Q: The target is an antitoxin VbhA domain-containing protein from Cyanophyceae: MGSIGEIVRHAMYSNHLSAEAEHQLRKLLRGGCTLDDTRAFTQLQAAIVDGWVTQESRERWLQQTQREMVMLR

The starting antibody Fv, numbered sequentially along each chain, is: VH: EVQLVESGGGLVQPGGSLRLSCAASGFFITTYEIHWVRQAPGKGLEWVAEFNILEDDKYYADSVKGRFTISADTSKNTAYLQMNSLRAEDTAVYYCARGSPGGFLLPGSGAFQYWGQGTLVTVSS VL: DIQMTQSPSSLSASVGDRVTITCRASQSVLDYLAWYQQKPGKAPKLLIYSASSLQSGVPSRFSGSRSGTDFTLTISSLQPEDFATYYCQQGLLGIITFGQGTKVEIK

The predicted pose of the binder on its target:
């Protein structure tokens, strides 16, 4: 099990994927991934879609979008 | 309505510099990634660079690293591609495109619905 | 890097033909695969996202499918406006790679 699997397992356990962890996943993917890594990504994707795992990058996006709507009022 | 408009293309000699602009309307560039994609005459599409302004993240294709710099002016809702040390192989139509709003594992991430019309850069002696 | 190998590079077809274009990823990209149509002098137009989801406003004769790392764009009955160049593009984790393109020409 590579570092991708560890990042995914931690995100699943903590119900949260940090922006730093997301950056590490992008970096590791450029080096290629295994069948086990593909299974891990599939599990993480499902958990994000279902709301079990939150993403820091998406939370920041939502906050910024709301801030900009307030500034337009 | 979402719109992207590129400008700044033209004829430049090898070793020269050029700055492209991508003016956005219908959305704030602080809330979406802006990507640059180029297409050499008669050739396919090639991803060049991306900027996630909110996360302050920039990425470049290996073919342009060290020569191209992506930036933005949020007060003008405009992204830029500074191209230095230009080479003949940089000759292309340059498009900007709107990317994901964050969360790269969400369904539909990585697909580009909105593109500009493109601006032509010709690098020739 | 993830490479996208698209085939064929060109094909000739008649109006009404069923057309299939294939794209193979060098490693798994899950369903993060898009298909684009491009006509001369125009920007690419998104047809399919998430491997098989039809973009709003795109005719239902276009469809996409996935088998492992192999992806297929199908045009069930080619129309005159479908003569164009088609590109696949992977976007797993926001990493972007395009296929080489397939030019669909009038027979």
């Amino acid at each position: 099990m590579g570092s991708i699997g560890e990042i995914v397992r931690h995100a699943m356990y903590s119900n949260h994927l940090s922006a730093e962890a997301e950056h590490q996943l992008r970096k590791l993917l450029r080096g290629g991934c295994t069948l086990d890594d593909t299974r891990a990504f599939t599990q993480l994707q499902a958990a994000i879609v279902d709301g079990w795992v939150t993403q820091e990058s998406r939370e920041r996006w939502l906050q910024q979008t709301q801030r900009e709507m307030v500034m337009l009022r | 309505e979402v719109q992207l408009v590129e400008s700044g293309g033209g004829l430049v000699q090898p070793g020269g510099s050029l700055r492209l602009s991508c003016a956005a309307s219908g959305f704030f560039i602080t809330t979406y990634e802006i990507h640059w994609v180029r297409q050499a005459p008669g050739k396919g599409l090639e991803w060049v660079a991306e900027f996630n302004i909110l996360e302050d993240d920039k990425y470049y294709a290996d073919s342009v690293k060290g020569r191209f710099t992506i930036s933005a002016d949020t007060s003008k809702n405009t992204a830029y591609l500074q191209m230095n040390s230009l080479r003949a192989e940089d000759t292309a139509v340059y498009y900007c495109a709107r990317g994901s709003p964050g969360g790269f594992l969400l369904p539909g991430s990585g697909a580009f619905q909105y593109w500009g019309q493109g601006t032509l850069v010709t690098v020739s002696s | 890097d993830i490479q996208m190998t698209q085939s064929p590079s060109s094909l000739s077809a008649s109006v009404g033909d069923r057309v299939t274009i294939t794209c193979r990823a060098s490693q798994s990209v899950l369903d993060y695969l898009a298909w684009y149509q491009q006509k001369p002098g125009k920007a690419p137009k998104l047809l399919i996202y998430s491997a098989s989801s039809l973009q709003s406003g795109v005719p239902s004769r276009f469809s996409g499918s996935r088998s492992g790392t192999d992806f297929t764009l199908t045009i069930s009955s080619l129309q005159p406006e479908d003569f164009a160049t088609y590109y696949c593009q992977q976007g797993l984790l926001g990493i972007i790679t395009f296929g080489q393109g397939t030019k669909v020409e009038i027979k």

A: All structures and binding effects here are computed predictions, not measurements.

Q: Heavy E50 forms a salt bridge with target R26, while heavy F104, light L30 and light L92 touch target E22, F41 and L29, respectively. Could heavy E50F/F104N with light L30K/L92I weaken the interaction?

A: Yes, it is predicted to. No reliable pose emerges, so the cause is uncertain, though phenylalanine cannot keep that salt bridge.

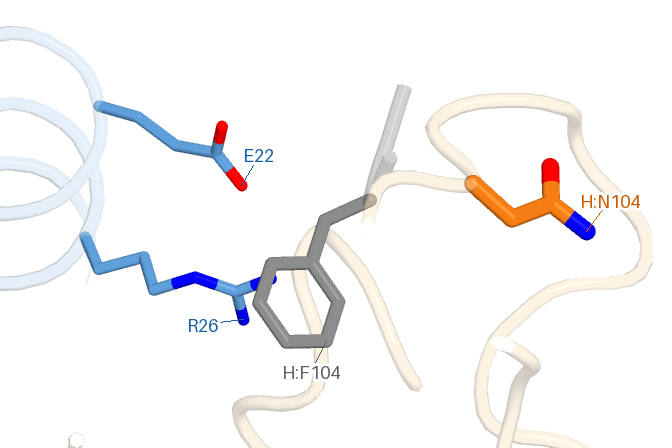
Heavy F104N near target E22 and R26, with the old side chain gray, the new one orange and target residues blue. Only one of the repeated predictions is pictured each time, with dashes for its possible hydrogen bonds; the text counts only contacts that most of the models share.

Q: Heavy L54 rests on target R60, W61 and Q64, and light L30 on target F41. Heavy Y59 hydrogen-bonds to target H23, and the heavy G103 backbone to target S57. Is the binder improved by heavy L54Y/Y59F/G103D with light L30Y?

A: It appears not; predicted binding worsens. Phenylalanine lacks tyrosine's hydrogen-bonding hydroxyl, but the pose is too uncertain to assign a cause.

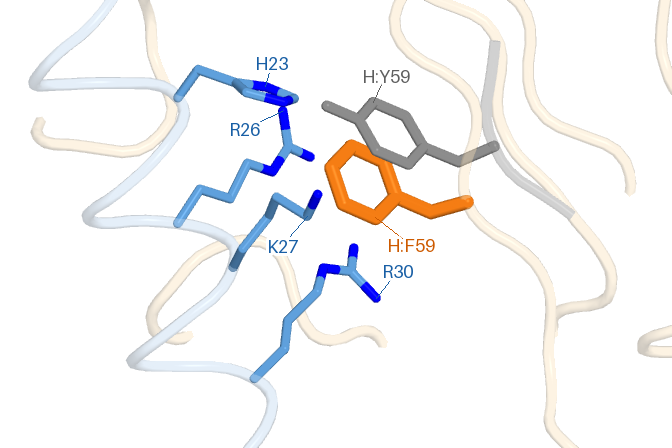
Heavy Y59F near target H23, R26, K27 and R30.

Q: Light Y32 hydrogen-bonds to target Q45, and heavy L54 lies against target W61. Is there any binding benefit from heavy L54F with light Y32I?

A: None; the pair is a predicted liability. The new contacts are unresolved, although isoleucine's side chain cannot supply that hydrogen bond.

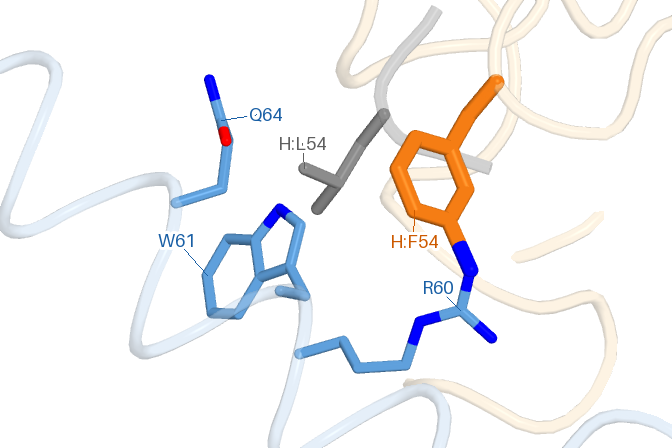
Heavy L54F near target R60, W61 and Q64.

Q: Heavy Y59 meets target H23 and R26, heavy P107 target V49, and light L92 target L29, while light I96 has no stable contact. Is binding preserved, improved or reduced following heavy Y59W/P107L with light L92F/I96L?

A: Improved in the prediction, so this becomes the working design. Heavy W59 gives up a hydrogen bond but spreads across target H23, R26, K27 and R30. Heavy L107 meets target I48, and light F92 adds target F41. Broader nonpolar packing probably helps, though no substitution is isolated.

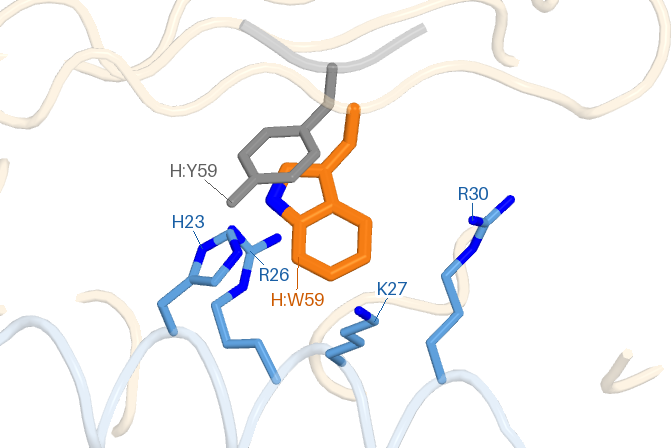
Heavy Y59W near target H23, R26, K27 and R30.

Q: Heavy F28 covers target E68 and L72, and heavy L54 target R60, W61 and Q64. Heavy D57 hydrogen-bonds to target H23, and light I95 touches target R30. Does heavy F28L/L54D/D57E with light I95Y weaken or strengthen binding?

A: It weakens predicted binding. Heavy D54 and E57 form salt bridges with target R60 and R26, respectively, but heavy 54 loses its packing, heavy L28 misses target L72, and light Y95 only grazes target R30. The new charge pairs apparently cannot repay the lost packing.

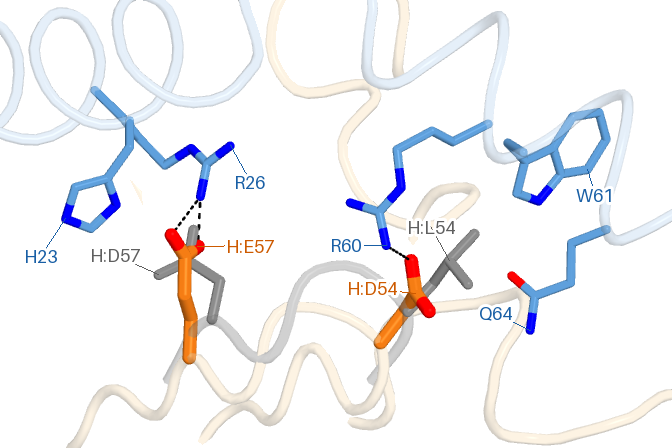
Heavy L54D/D57E near target H23, R26, R60 and W61.

Q: Heavy W59 spans target H23 to R30, the heavy G102 backbone bonds to target W61, heavy F104 lies on target R58 and W61, and light F92 on target L29 and F41. Could heavy W59Y/G102P/F104H with light F92L weaken the interaction?

A: Yes, a large loss is predicted. Heavy Y59 regains the bond to target H23 but loses target K27 and R30. Heavy P102 and H104 touch only target W61, and light L92 only target F41. Shrinking three aromatic side chains may be the cost.

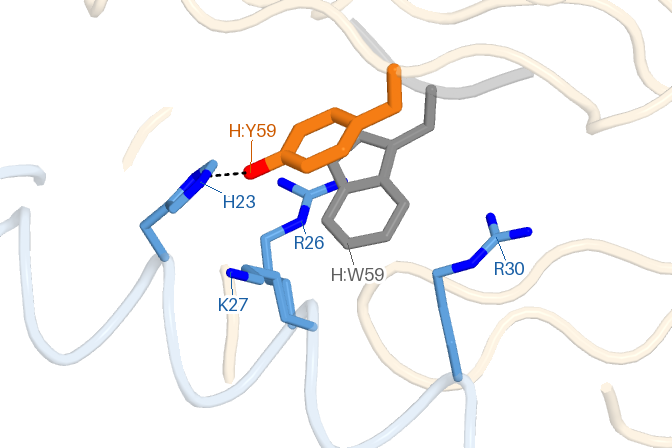
Heavy W59Y near target H23, R26, K27 and R30.

Q: Heavy L54 and E55 both touch target R60, the latter through a salt bridge, while heavy W59 and light I95 share target R30. Is the binder improved by heavy L54Q/E55N/W59F with light I95Y?

A: It appears not; computed binding is far worse. Heavy Q54 bonds to the target S57 backbone and light Y95 keeps target R30, but heavy N55 only hydrogen-bonds to target R60, and heavy F59 misses target H23. Losing both charge pairing and surface coverage probably hurts.

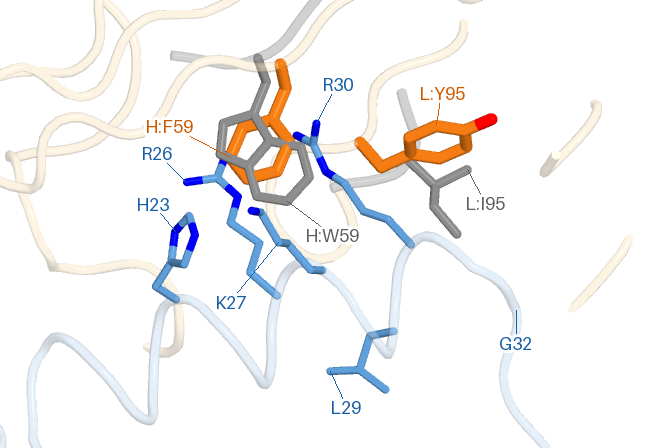
Heavy W59F and light I95Y near target H23, R26, K27 and R30.

Q: Heavy F28 touches target E68 and L72, heavy G103 skims target R58, heavy L106 meets target E22, F41 and Q45, and light Y32 bonds to target Q45. Any binding benefit from heavy F28V/G103E/L106Y with light Y32V?

A: None; it is a large predicted liability. Heavy E103 gains a salt bridge to target R58, but neighbouring heavy F104 loses its packing. Heavy Y106 and light V32 largely disengage, and heavy V28 misses target L72. The bulkier residues may unseat the heavy CDR3 loop.

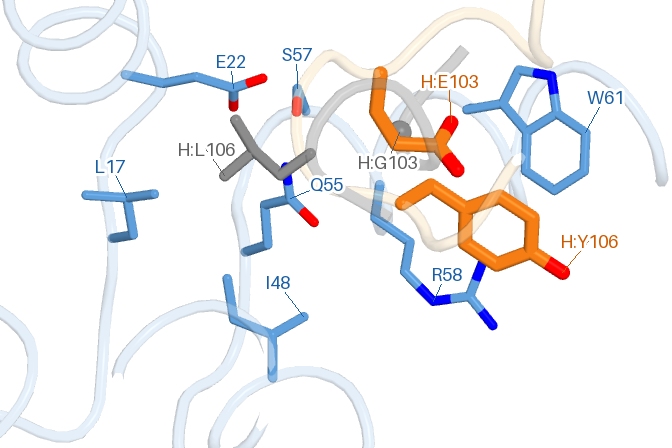
Heavy G103E/L106Y near target E22, I48, R58 and W61.

Q: Light L93 sits on target L29 and F41, heavy W59 spans target H23 to R30, and heavy G102 and F104 meet target W61. Is binding preserved, improved or reduced following heavy W59Y/G102P/F104H with light L93G?

A: Reduced, by prediction. Heavy P102 rests on target W61, but heavy Y59 misses target K27, heavy H104 trades packing for a hydrogen bond to target R58, and light G93 has no side chain for the nonpolar patch. Reduced packing is again plausible.

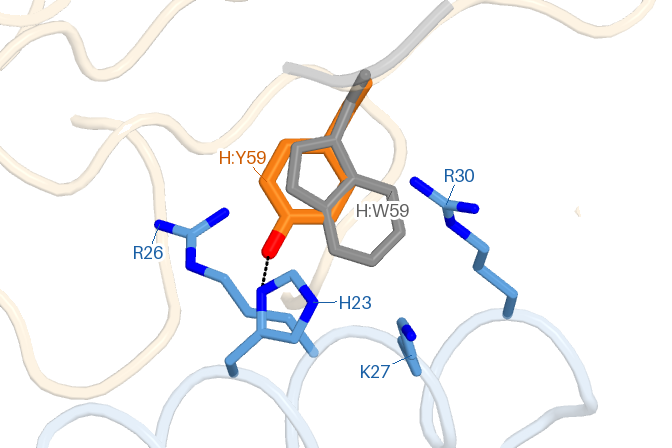
Heavy W59Y beside target H23, R26, K27 and R30.

Q: Heavy T30 hydrogen-bonds to target E68, the heavy T31 and G102 backbones bond to target W61, and heavy E33 has no lasting contact. Does heavy T30S/T31W/E33L/G102P weaken or strengthen binding?

A: It strengthens modelled binding and becomes the working design. Heavy S30 and W31 keep the existing bonds, and heavy W31 adds packing against target T65, E68 and M69, plus a bond to target E68. Heavy P102 lies against target W61, while heavy L33 stays out of contact. Fuller coverage of this target helix may explain the gain.

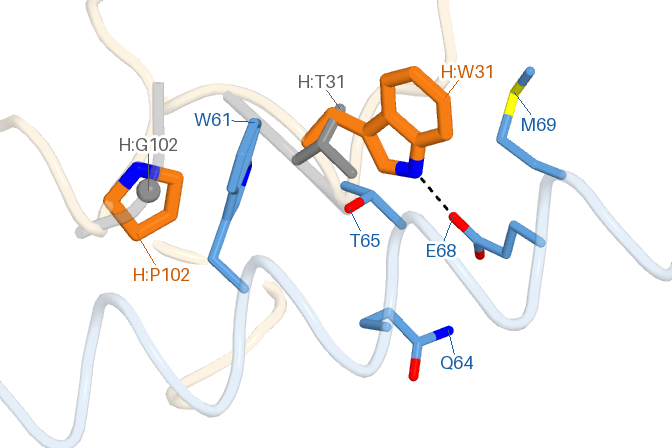
Heavy T31W/G102P near target W61, T65, E68 and M69.

Q: Light S28 and G94 just brush target T38 and R26, respectively. Light L93 covers target L29 and F41, and light I95 target R30. Could light S28D/L93D/G94I/I95N weaken the interaction?

A: Yes, it is expected to weaken greatly. Light D93 leaves the nonpolar patch for target R30, light I94 meets target R26 and R30, and light D28 and N95 make little contact. A carboxylate probably suits that patch poorly, despite the arginines nearby.

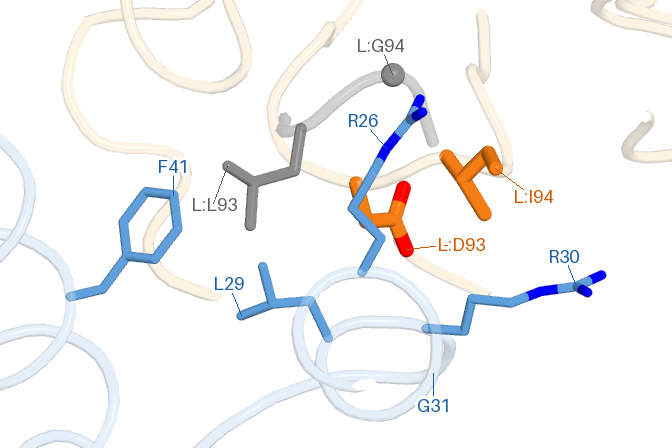
Light L93D/G94I near target R26, L29, R30 and F41.

Q: Heavy W31 lies on target T65, E68 and M69, and heavy D57 hydrogen-bonds to target H23. Is the binder improved by heavy W31L/D57N?

A: It appears so in the prediction, making this the working design. Heavy L31 fits against target W61, Q64, T65 and E68, and heavy F28 regains target E68. Heavy N57 both bonds to and rests on target H23. Leucine may fit the helix more neatly, but either substitution could be responsible.

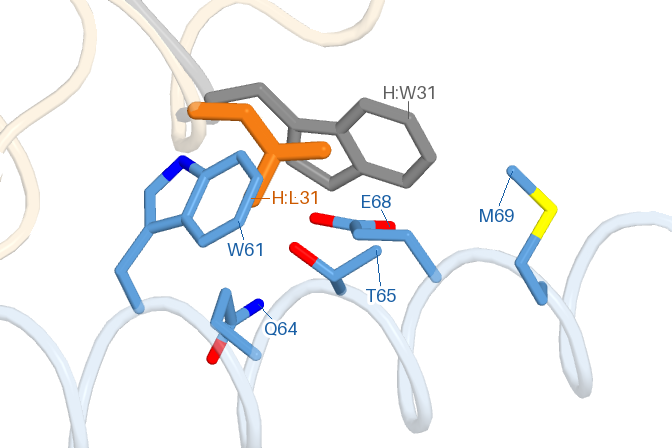
Heavy W31L near target W61, Q64, T65, E68 and M69.

Q: Heavy L31 now runs along target W61 to E68, and heavy L105 touches target R26. Any binding benefit from heavy L31W/L105F?

A: None; predicted binding falls sharply. Heavy W31 reaches target M69 but stops packing against target W61 and Q64, and heavy F105 finds no new partner. Heavy N57 and G103 lose their hydrogen bonds, suggesting that the combined bulk disturbs the wider fit.

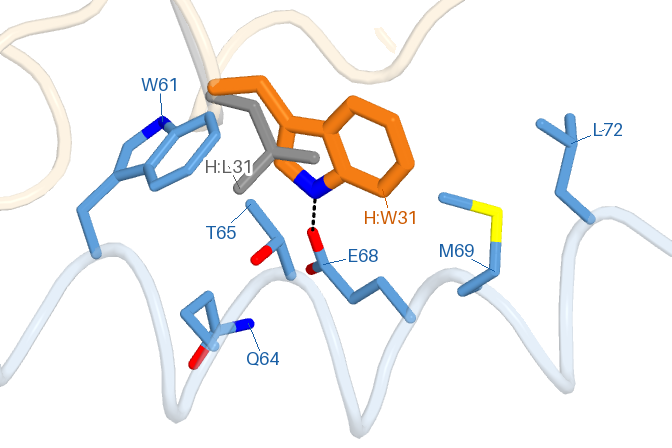
Heavy L31W near target W61, Q64, T65, E68 and M69.

Q: Heavy S30 bonds to target E68 and heavy N57 to target H23, while heavy L31 and F104 share target W61. Is binding preserved, improved or reduced following heavy S30T/L31T/N57D/F104H?

A: Reduced, as computed. Heavy T30 and D57 keep those bonds, and heavy H104 swaps packing for a bond at target R58. Heavy T31 packs against target T65 alone, and heavy G103 loses its bond to target R58. The more polar set seems to cover the helix less well.

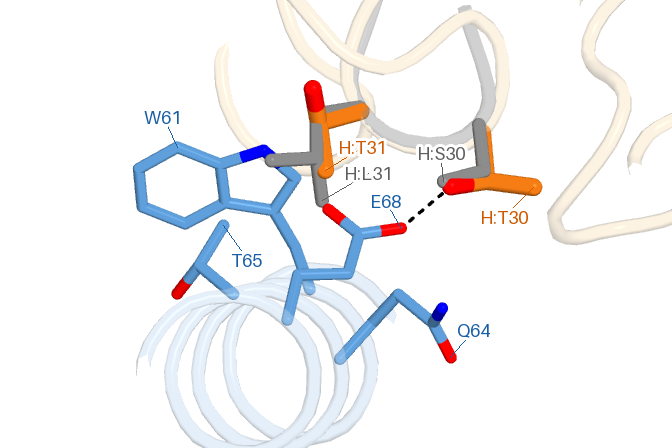
Heavy S30T/L31T near target W61, Q64, T65 and E68.

Q: Heavy N57 meets target H23, heavy W59 spans target H23 to R30, and heavy K58 and Q113 make no consistent contact. Does heavy N57D/K58T/W59Y/Q113E weaken or strengthen binding?

A: It weakens predicted binding. Heavy D57 keeps target H23, but heavy Y59 touches only target R26. The smaller ring is a likely contributor, though the more negative charge could also matter.

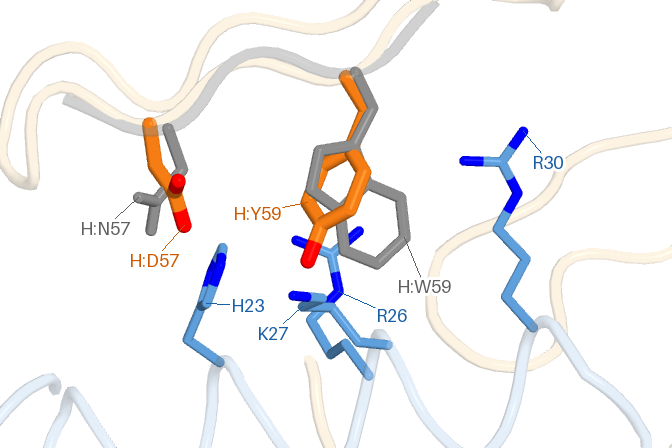
Heavy N57D/W59Y near target H23, R26, K27 and R30.

Q: Heavy P102 rests on target W61, heavy L106 on target E22 and F41, and light L30 on target T38, while light G94 skims target R26 and R30. Could heavy P102W/L106I with light L30M/G94S weaken the interaction?

A: Yes, the predicted loss is large. Heavy W102 adds target S57, heavy I106 trades target E22 for packing at target Q45 and I48, light M30 adds target F41, and light S94 remains marginal. However, heavy L54 loses target R60 and W61, and heavy N57 its hydrogen bond. Local gains may come at the expense of heavy CDR2.

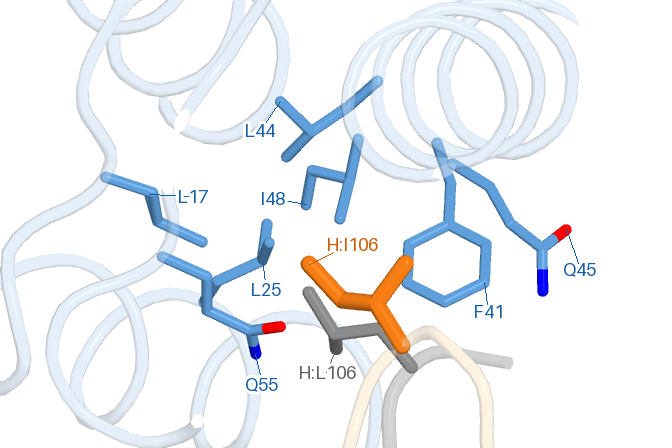
Heavy L106I near target F41, L44, Q45 and I48.

Q: Which design is best overall?

A: The working design carrying heavy T30S/T31L/E33L/D57N/Y59W/G102P/P107L and light L92F/I96L. It is predicted to bind far better than the start, with a confidently modelled interface: VH: EVQLVESGGGLVQPGGSLRLSCAASGFFISLYLIHWVRQAPGKGLEWVAEFNILEDNKWYADSVKGRFTISADTSKNTAYLQMNSLRAEDTAVYYCARGSPPGFLLLGSGAFQYWGQGTLVTVSS VL: DIQMTQSPSSLSASVGDRVTITCRASQSVLDYLAWYQQKPGKAPKLLIYSASSLQSGVPSRFSGSRSGTDFTLTISSLQPEDFATYYCQQGFLGILTFGQGTKVEIK

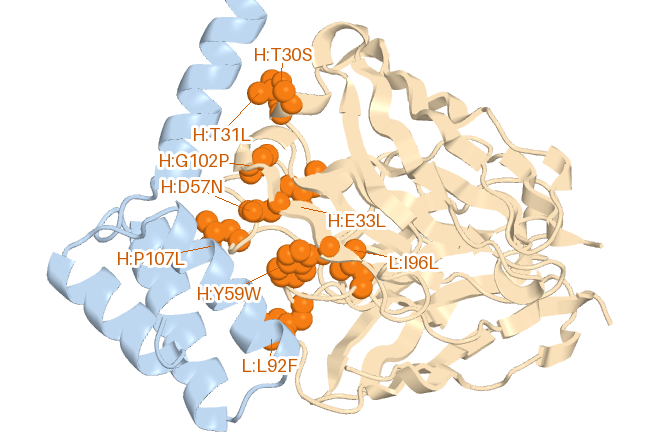
The final complex, with the target pale blue, the binder pale orange and side chains that differ from the start as orange spheres.

Q: What does this target want from a binder?

A: The predictions favor broad, well-fitted packing, although the substitutions come in groups, so individual preferences are inferred. Tryptophan at heavy 59 covers target H23, R26, K27 and R30, whose long basic side chains also offer nonpolar surface. Heavy L31, L54, P102 and F104 surround target W61, with heavy F28 farther along the helix. Hydrophobic heavy L106, light F92 and light L93 cover target F41, and heavy L107 covers target I48 and V49.

They also favor keeping the acids at heavy 50 and 55 opposite target R26 and R60, and hydrogen bonds from heavy S30, heavy N57 and light Y32 to target E68, H23 and Q45, respectively. They disfavor trading packing for polar contacts, smaller rings at heavy 59 or 104, and aromatic bulk at heavy 102, 105 or 106.